The target is a 4'-phosphopantetheinyl transferase domain-containing protein from Bacillaceae.

Target sequence: MKVEIQDLWDNLVFHYEQTEEFQLIILDNKKVEYMWDNYNTSLLKILHKKDLQYATSNGRFIERIGARLAVKLAYNKFYPKENLTDIFIQSDTRGAPSLWYQTHEIKHVVISLTHIPNYSGACLHSINSF

Starting minibinder: MVEKLDEILEELDKGNRKGVLKKILFYLPAFLKDKRYRKYVDVMANIAAQLIAGGLLTGELPEEEAKKKFEEFKKIVEETKKEVAEIEQ

Predicted starting complex, target first:
Amino acid sequence: MKVEIQDLWDNLVFHYEQTEEFQLIILDNKKVEYMWDNYNTSLLKILHKKDLQYATSNGRFIERIGARLAVKLAYNKFYPKENLTDIFIQSDTRGAPSLWYQTHEIKHVVISLTHIPNYSGACLHSINSF
Amino acid sequence: MVEKLDEILEELDKGNRKGVLKKILFYLPAFLKDKRYRKYVDVMANIAAQLIAGGLLTGELPEEEAKKKFEEFKKIVEETKKEVAEIEQ
Repeated sequence: MKVEIQDLWDNLVFHYEQTEEFQLIILDNKKVEYMWDNYNTSLLKILHKKDLQYATSNGRFIERIGARLAVKLAYNKFYPKENLTDIFIQSDTRGAPSLWYQTHEIKHVVISLTHIPNYSGACLHSINSF
Repeated sequence: MVEKLDEILEELDKGNRKGVLKKILFYLPAFLKDKRYRKYVDVMANIAAQLIAGGLLTGELPEEEAKKKFEEFKKIVEETKKEVAEIEQ
């Protein structure tokens, strides 16, 4: 099943920067909130159950969802054939986030998350370009 | 890494909004790739995000508030520099 990623990109992404294998992406949380409240079907097609569980259990639901969406949209730029619903973000005991598939850490991409009022941001760096 | 942070501080001291962003974006990949420095990425990316989305580059933020933000950024980068210097010693 193919998700309309370009529509999500056009509606949610406020800013995107890319240099070689590095990405910075910023999403507009007001637009994330609007989409979630009014027509979240597209979001549910790319969010993993663990992404939803984390966002639900930690407060600041839209900020958490926004960060997950930011990572997935940027990830899709370099890995367009991978199914975004199969990956999720998990933090270690010190709070450092990483990408996961099932029980395996995705080691070819390192990530960091940030937030400012009304925006969620992520940085990604691909270690092995292919 | 100390030298890279000094370059960012130089742009902050000049009040060069675009220069700060350019230097952060240029050096952020190196911090993210190295586990020793990765924990500083979120604070530096936060500064970049505030420049991009917080009205600093567009001039939407009132000048008084912009000056306060730059002083906050300078303190953050100075603190980061002190910690990075300890790692590199």

Every structure and change in binding described here comes from a computer prediction, not a lab measurement.

Round 1. Is predicted binding worse or better with L to F at position 32 of the starting binder?

Result: Worse. L32, on the binder's second helix, nestles against the target's F22, V110, C123, L124 and H125. Phenylalanine reaches target I111 and S112 but gives up L124, and binder L25, V41 and A45 lose contacts too. The larger ring may nudge the rest of the interface out of place.

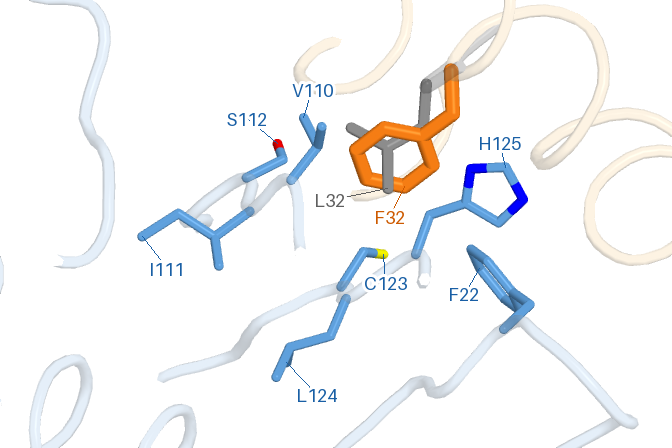
L to F at position 32, with the old side chain in gray, the new one in orange and target residues, including F22, V110 and H125, in blue. Here and below, any dashes link polar atoms that lie close in one sampled model; the discussion ignores those that don't recur across predictions.

Round 2. Does R to K at position 38 help or hurt?

Result: It hurts predicted binding badly. Either side chain reaches from the third helix to target V110, but with lysine, binder L32 and V41 lose target C123, and binder A45 loses target T114. The charge is unchanged, so arginine's length or flat tip may be what counts.

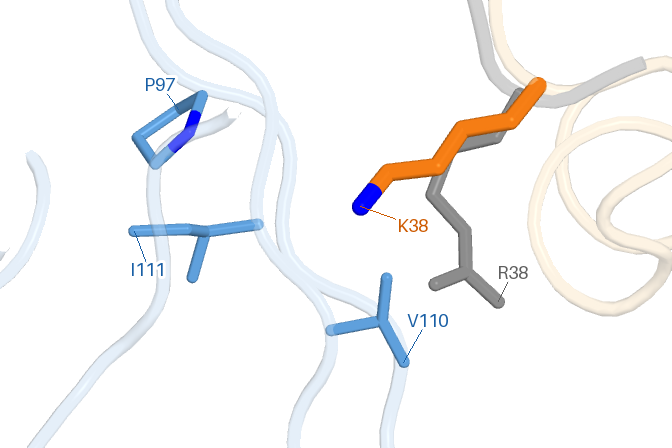
R to K at position 38, beside target P97, V110 and I111.

Round 3. Good or bad for binding: P to V at position 29?

Result: Very bad, the model predicts. Valine touches target F22 just as proline does, but nearby binder L32 loses target C123 and L124. Proline often bends a helix, and here that may help seat L32.

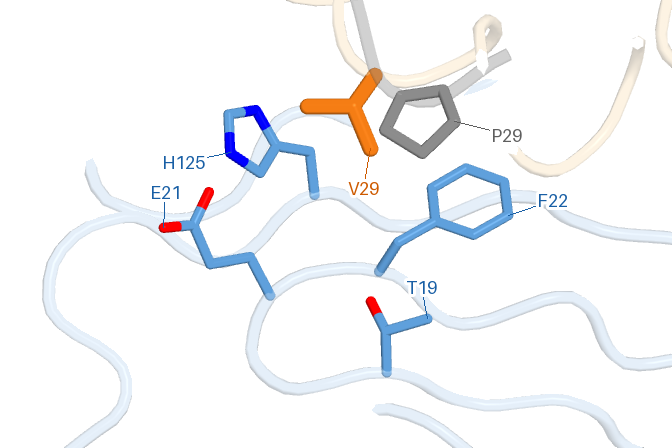
P to V at position 29, with target T19, E21, F22 and H125.

Round 4. How does K to R at position 33 alter the interaction?

Result: The predicted interaction is diminished. Both residues rest against target H125 from the second helix, and binder D42 gains a hydrogen bond to target S112, so the contacts don't explain the drop. The starting design is still the current lead.

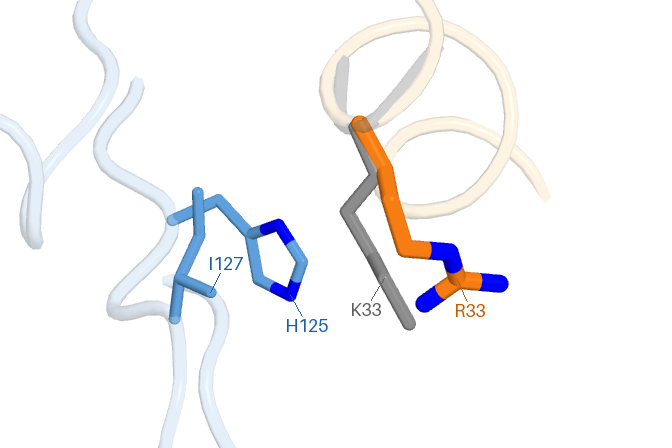
K to R at position 33, near target H125 and I127.

Round 5. Suppose F to L at position 26 were present. Would this be a poorer binder?

Result: No, it is predicted to be a better one. Neither residue at this second-helix position keeps in contact with the target. Any benefit is presumably indirect, perhaps through the binder's own packing. L26 is carried forward in the current lead.

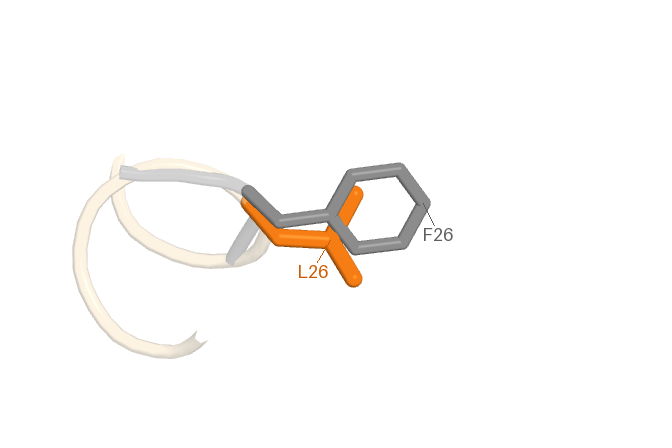
F to L at position 26, with no target residue near enough to show.

Round 6. Is binding worse or better with D to M at position 42 and Q to K at position 50?

Result: Far worse, as modelled. In the current lead's third helix, D42 makes a backbone hydrogen bond to target S112, and Q50 lies against target I116. With both mutations, the model cannot place the binder reliably. The pair removes a negative charge and adds a positive one, but neither change can be singled out.

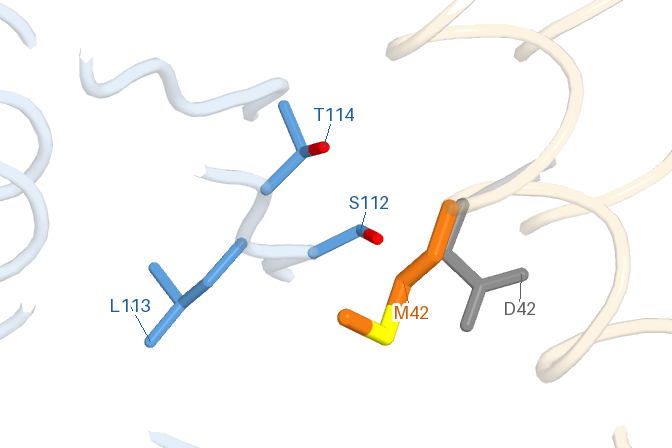
D to M at position 42, alongside target S112, L113 and T114.

Round 7. Does L to G at position 28 help or hurt?

Result: It hurts a great deal in the prediction. L28, on the second helix, presses against the ring of target F22, which glycine only grazes. Binder L25 picks up target F22 and L24, evidently without making up the difference. Glycine probably costs both hydrophobic contact and helix stability.

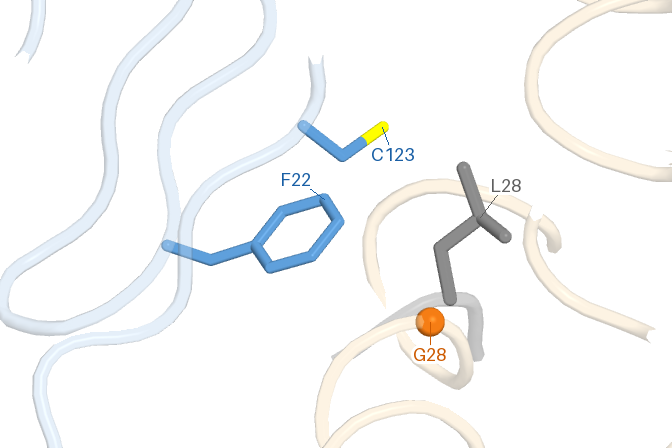
L to G at position 28, near target F22 and C123.

Round 8. Good or bad for binding: V to K at position 41 together with D to I at position 42?

Result: Very bad for predicted binding. Binder V41 normally sits against target S112 and C123, next to D42 and its backbone bond to that serine. The variant has no dependable bound arrangement. Burying lysine's charge where valine fits could be costly, though the isoleucine may share the blame.

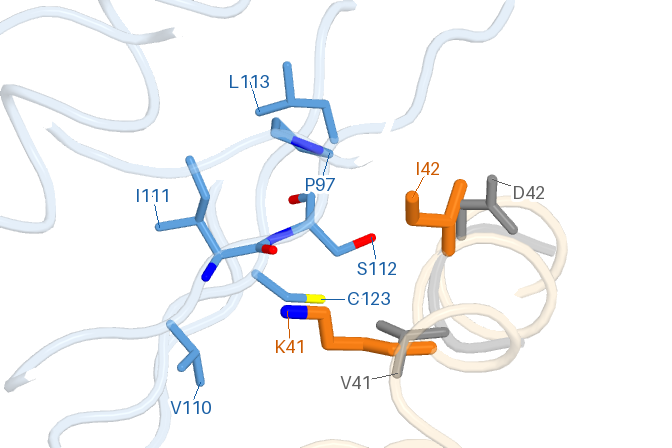
V to K at position 41 and D to I at position 42, overlaid on the earlier design's pose, with target residues including V110, S112 and C123.

Round 9. How do L to H at position 28 and A to E at position 53 alter the interaction?

Result: The computed interaction is greatly diminished. Binder L28 meets target F22, while A53, on the third helix, meets target F14 and Y119. After the mutations, the binder's placement is uncertain. Both put polar groups where nonpolar ones touch aromatic rings, so either could be responsible.

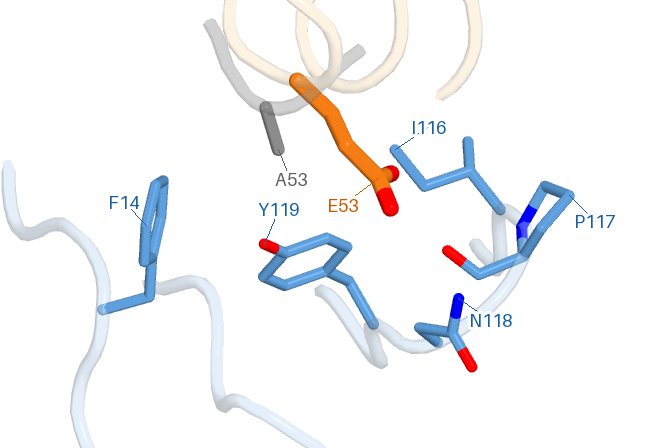
A to E at position 53, superimposed on the earlier pose, near target F14, I116 and Y119.

Round 10. Suppose the binder carried L to I at position 57. Would it bind more poorly?

Result: Yes, it is expected to bind much more poorly. This loop position has no lasting contact with the target in either form. The only contact gained is a hydrogen bond from binder D42 to target S112, which leaves the large drop unexplained.

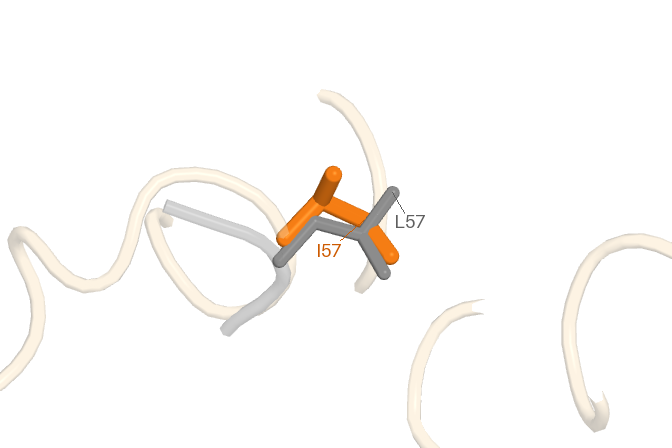
L to I at position 57, with no target residue close enough to draw.

Round 11. Is binding worse or better with Q to R at position 50?

Result: Much worse, by prediction. Arginine leans on target I116 as glutamine does, so the contacts offer no explanation. A long, positively charged side chain may be unwelcome here. That would fit the lysine in round 6, although it came with a second mutation.

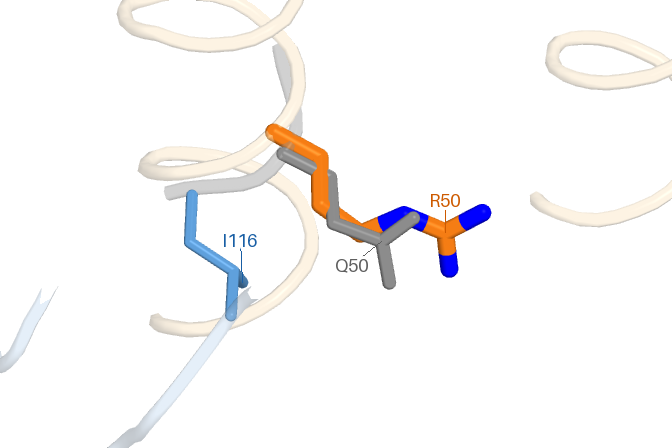
Q to R at position 50, next to target I116.

Round 12. Does A to L at position 49 help or hurt?

Result: It helps predicted binding. From the third helix, alanine reaches only target I116. Leucine keeps that contact and extends to target I26, T114 and H115, while binder A45 loses touch with T114. The larger hydrophobic side chain seems to fill spare room over the target's strands. L49 joins L26 in the current lead.

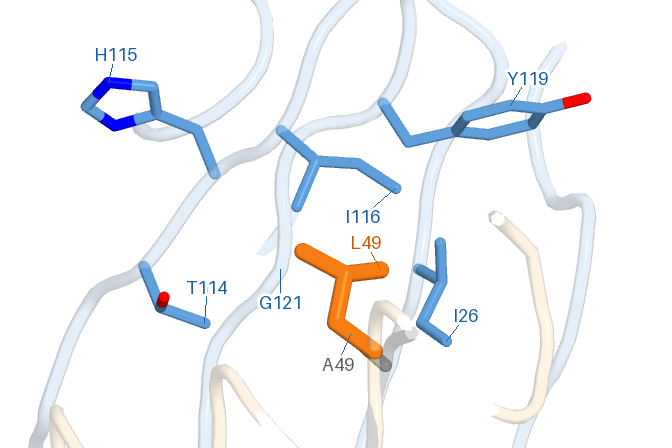
A to L at position 49, among target residues including I26, T114, H115 and I116.

Round 13. Good or bad for binding: P to I at position 29 plus N to D at position 46?

Result: Very bad, according to the model. Binder P29 touches target F22, and binder N46 hydrogen bonds to target T114 and the backbone of H115. No convincing complex emerges for the variant. Aspartate lacks asparagine's ability to donate a side-chain hydrogen bond, but replacing the proline is already costly in round 3, so either mutation may matter.

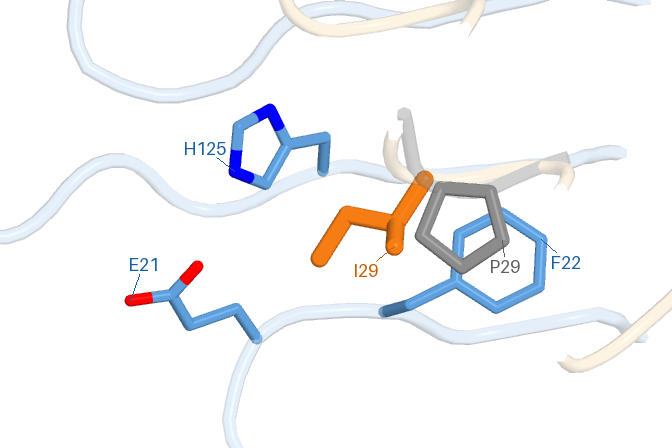
P to I at position 29, with target E21, F22 and H125.

Round 14. What do L to P at position 28 and A to L at position 53 do to the interaction?

Result: The predicted interaction is sharply diminished. The current lead sets L28 against target F22 and A53 against target F14 and Y119, but the variant's position is too uncertain to read contacts from. Proline may distort the second helix, leucine may crowd the target's rings, or both.

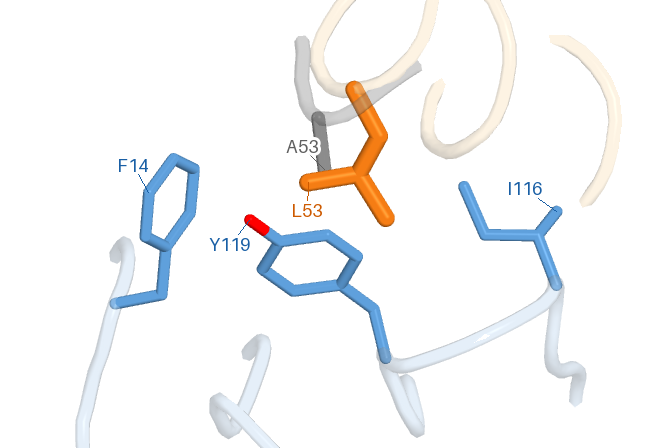
A to L at position 53, laid onto the earlier pose, beside target F14, I116 and Y119.

Round 15. Suppose L to I at position 12 and K to E at position 22 were present. Would this be a poorer binder?

Result: No, a better one in the prediction. Position 12 is on the binder's first helix and position 22 on its second, and neither consistently touches the target before or after. Internal packing or the charge reversal might contribute, but their effects cannot be separated. Both mutations enter the current lead.

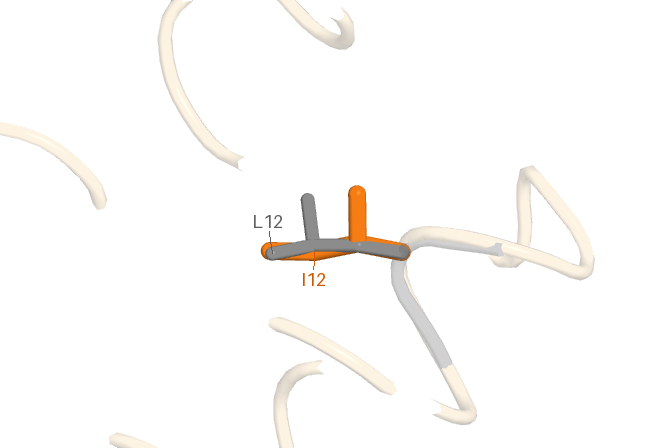
L to I at position 12, with no target residue within drawing range.

Round 16. Is binding worse or better with A to W at position 53?

Result: Predicted binding is far worse. Alanine tucks against target F14 and Y119, whereas with tryptophan the model finds no trustworthy fit. There is probably room only for something small, which also agrees with the glutamate and leucine tried here in pairs.

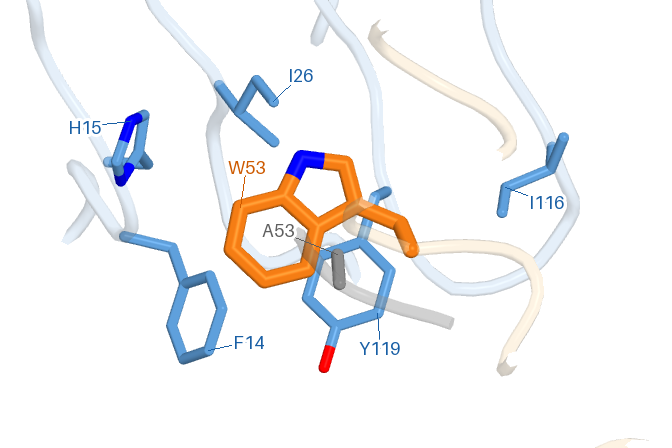
A to W at position 53, with target residues including F14, I116 and Y119.

Round 17. Does I to S at position 52 help or hurt?

Result: It hurts modelled binding severely. I52, on the third helix, fits against target H15 and I26, while serine merely brushes target F14 and I26. Binder D42 also trades its backbone hydrogen bond to target S112 for a different bond to that residue. Serine is probably too small and polar to cover this largely hydrophobic patch.

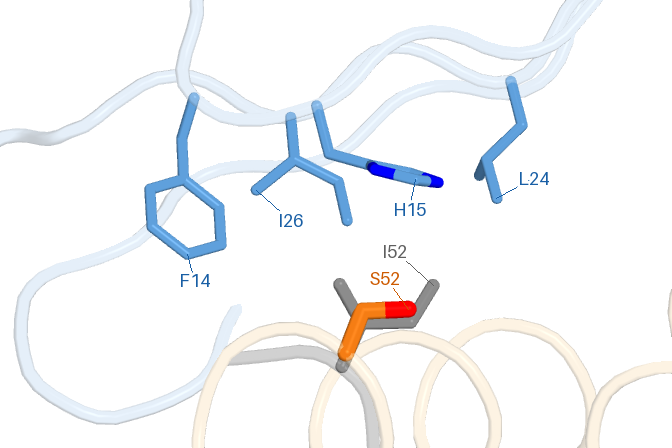
I to S at position 52, near target F14, H15, L24 and I26.

The best design overall is the one from round 15, which is predicted to bind far better than the start and has a confidently modelled interface. It carries L to I at position 12, K to E at position 22, F to L at position 26 and A to L at position 49.

Final sequence: MVEKLDEILEEIDKGNRKGVLEKILLYLPAFLKDKRYRKYVDVMANIALQLIAGGLLTGELPEEEAKKKFEEFKKIVEETKKEVAEIEQ

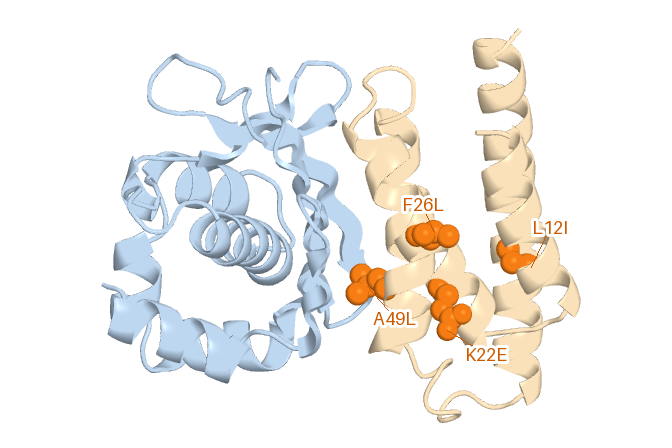
The whole final complex, with the target in pale blue, the binder in pale orange and side chains that differ from the start as orange spheres.

So what does this target want? The predictions favor two helices laying closely fitted, mostly nonpolar side chains across its strands. On the binder's second helix, L28, P29 and L32 gather around target F22, with L32 also reaching V110, C123 and H125. On the third, V41 covers target S112 and C123, and the bulky aliphatic L49 and I52 cover the patch around target I26. Position 49 does better with leucine than alanine, while position 53, against target F14 and Y119, does best staying small.

Among the binder's polar residues, the predictions favor keeping K33 by target H125, R38 by V110 and Q50 by I116. Binder N46 supplies hydrogen bonds to target T114 and H115, though it is never tested alone. Away from the interface, they favor L26, the I12 and E22 pair, and the original L57.

The changes to avoid are shrinking binder L28 or I52, adding bulk at positions 32 or 53, replacing P29 and, more tentatively, putting a positive charge at 41 or 50. An extra hydrogen bond is no guarantee of progress either: the one gained between binder D42 and target S112 turns up repeatedly in variants predicted to bind worse.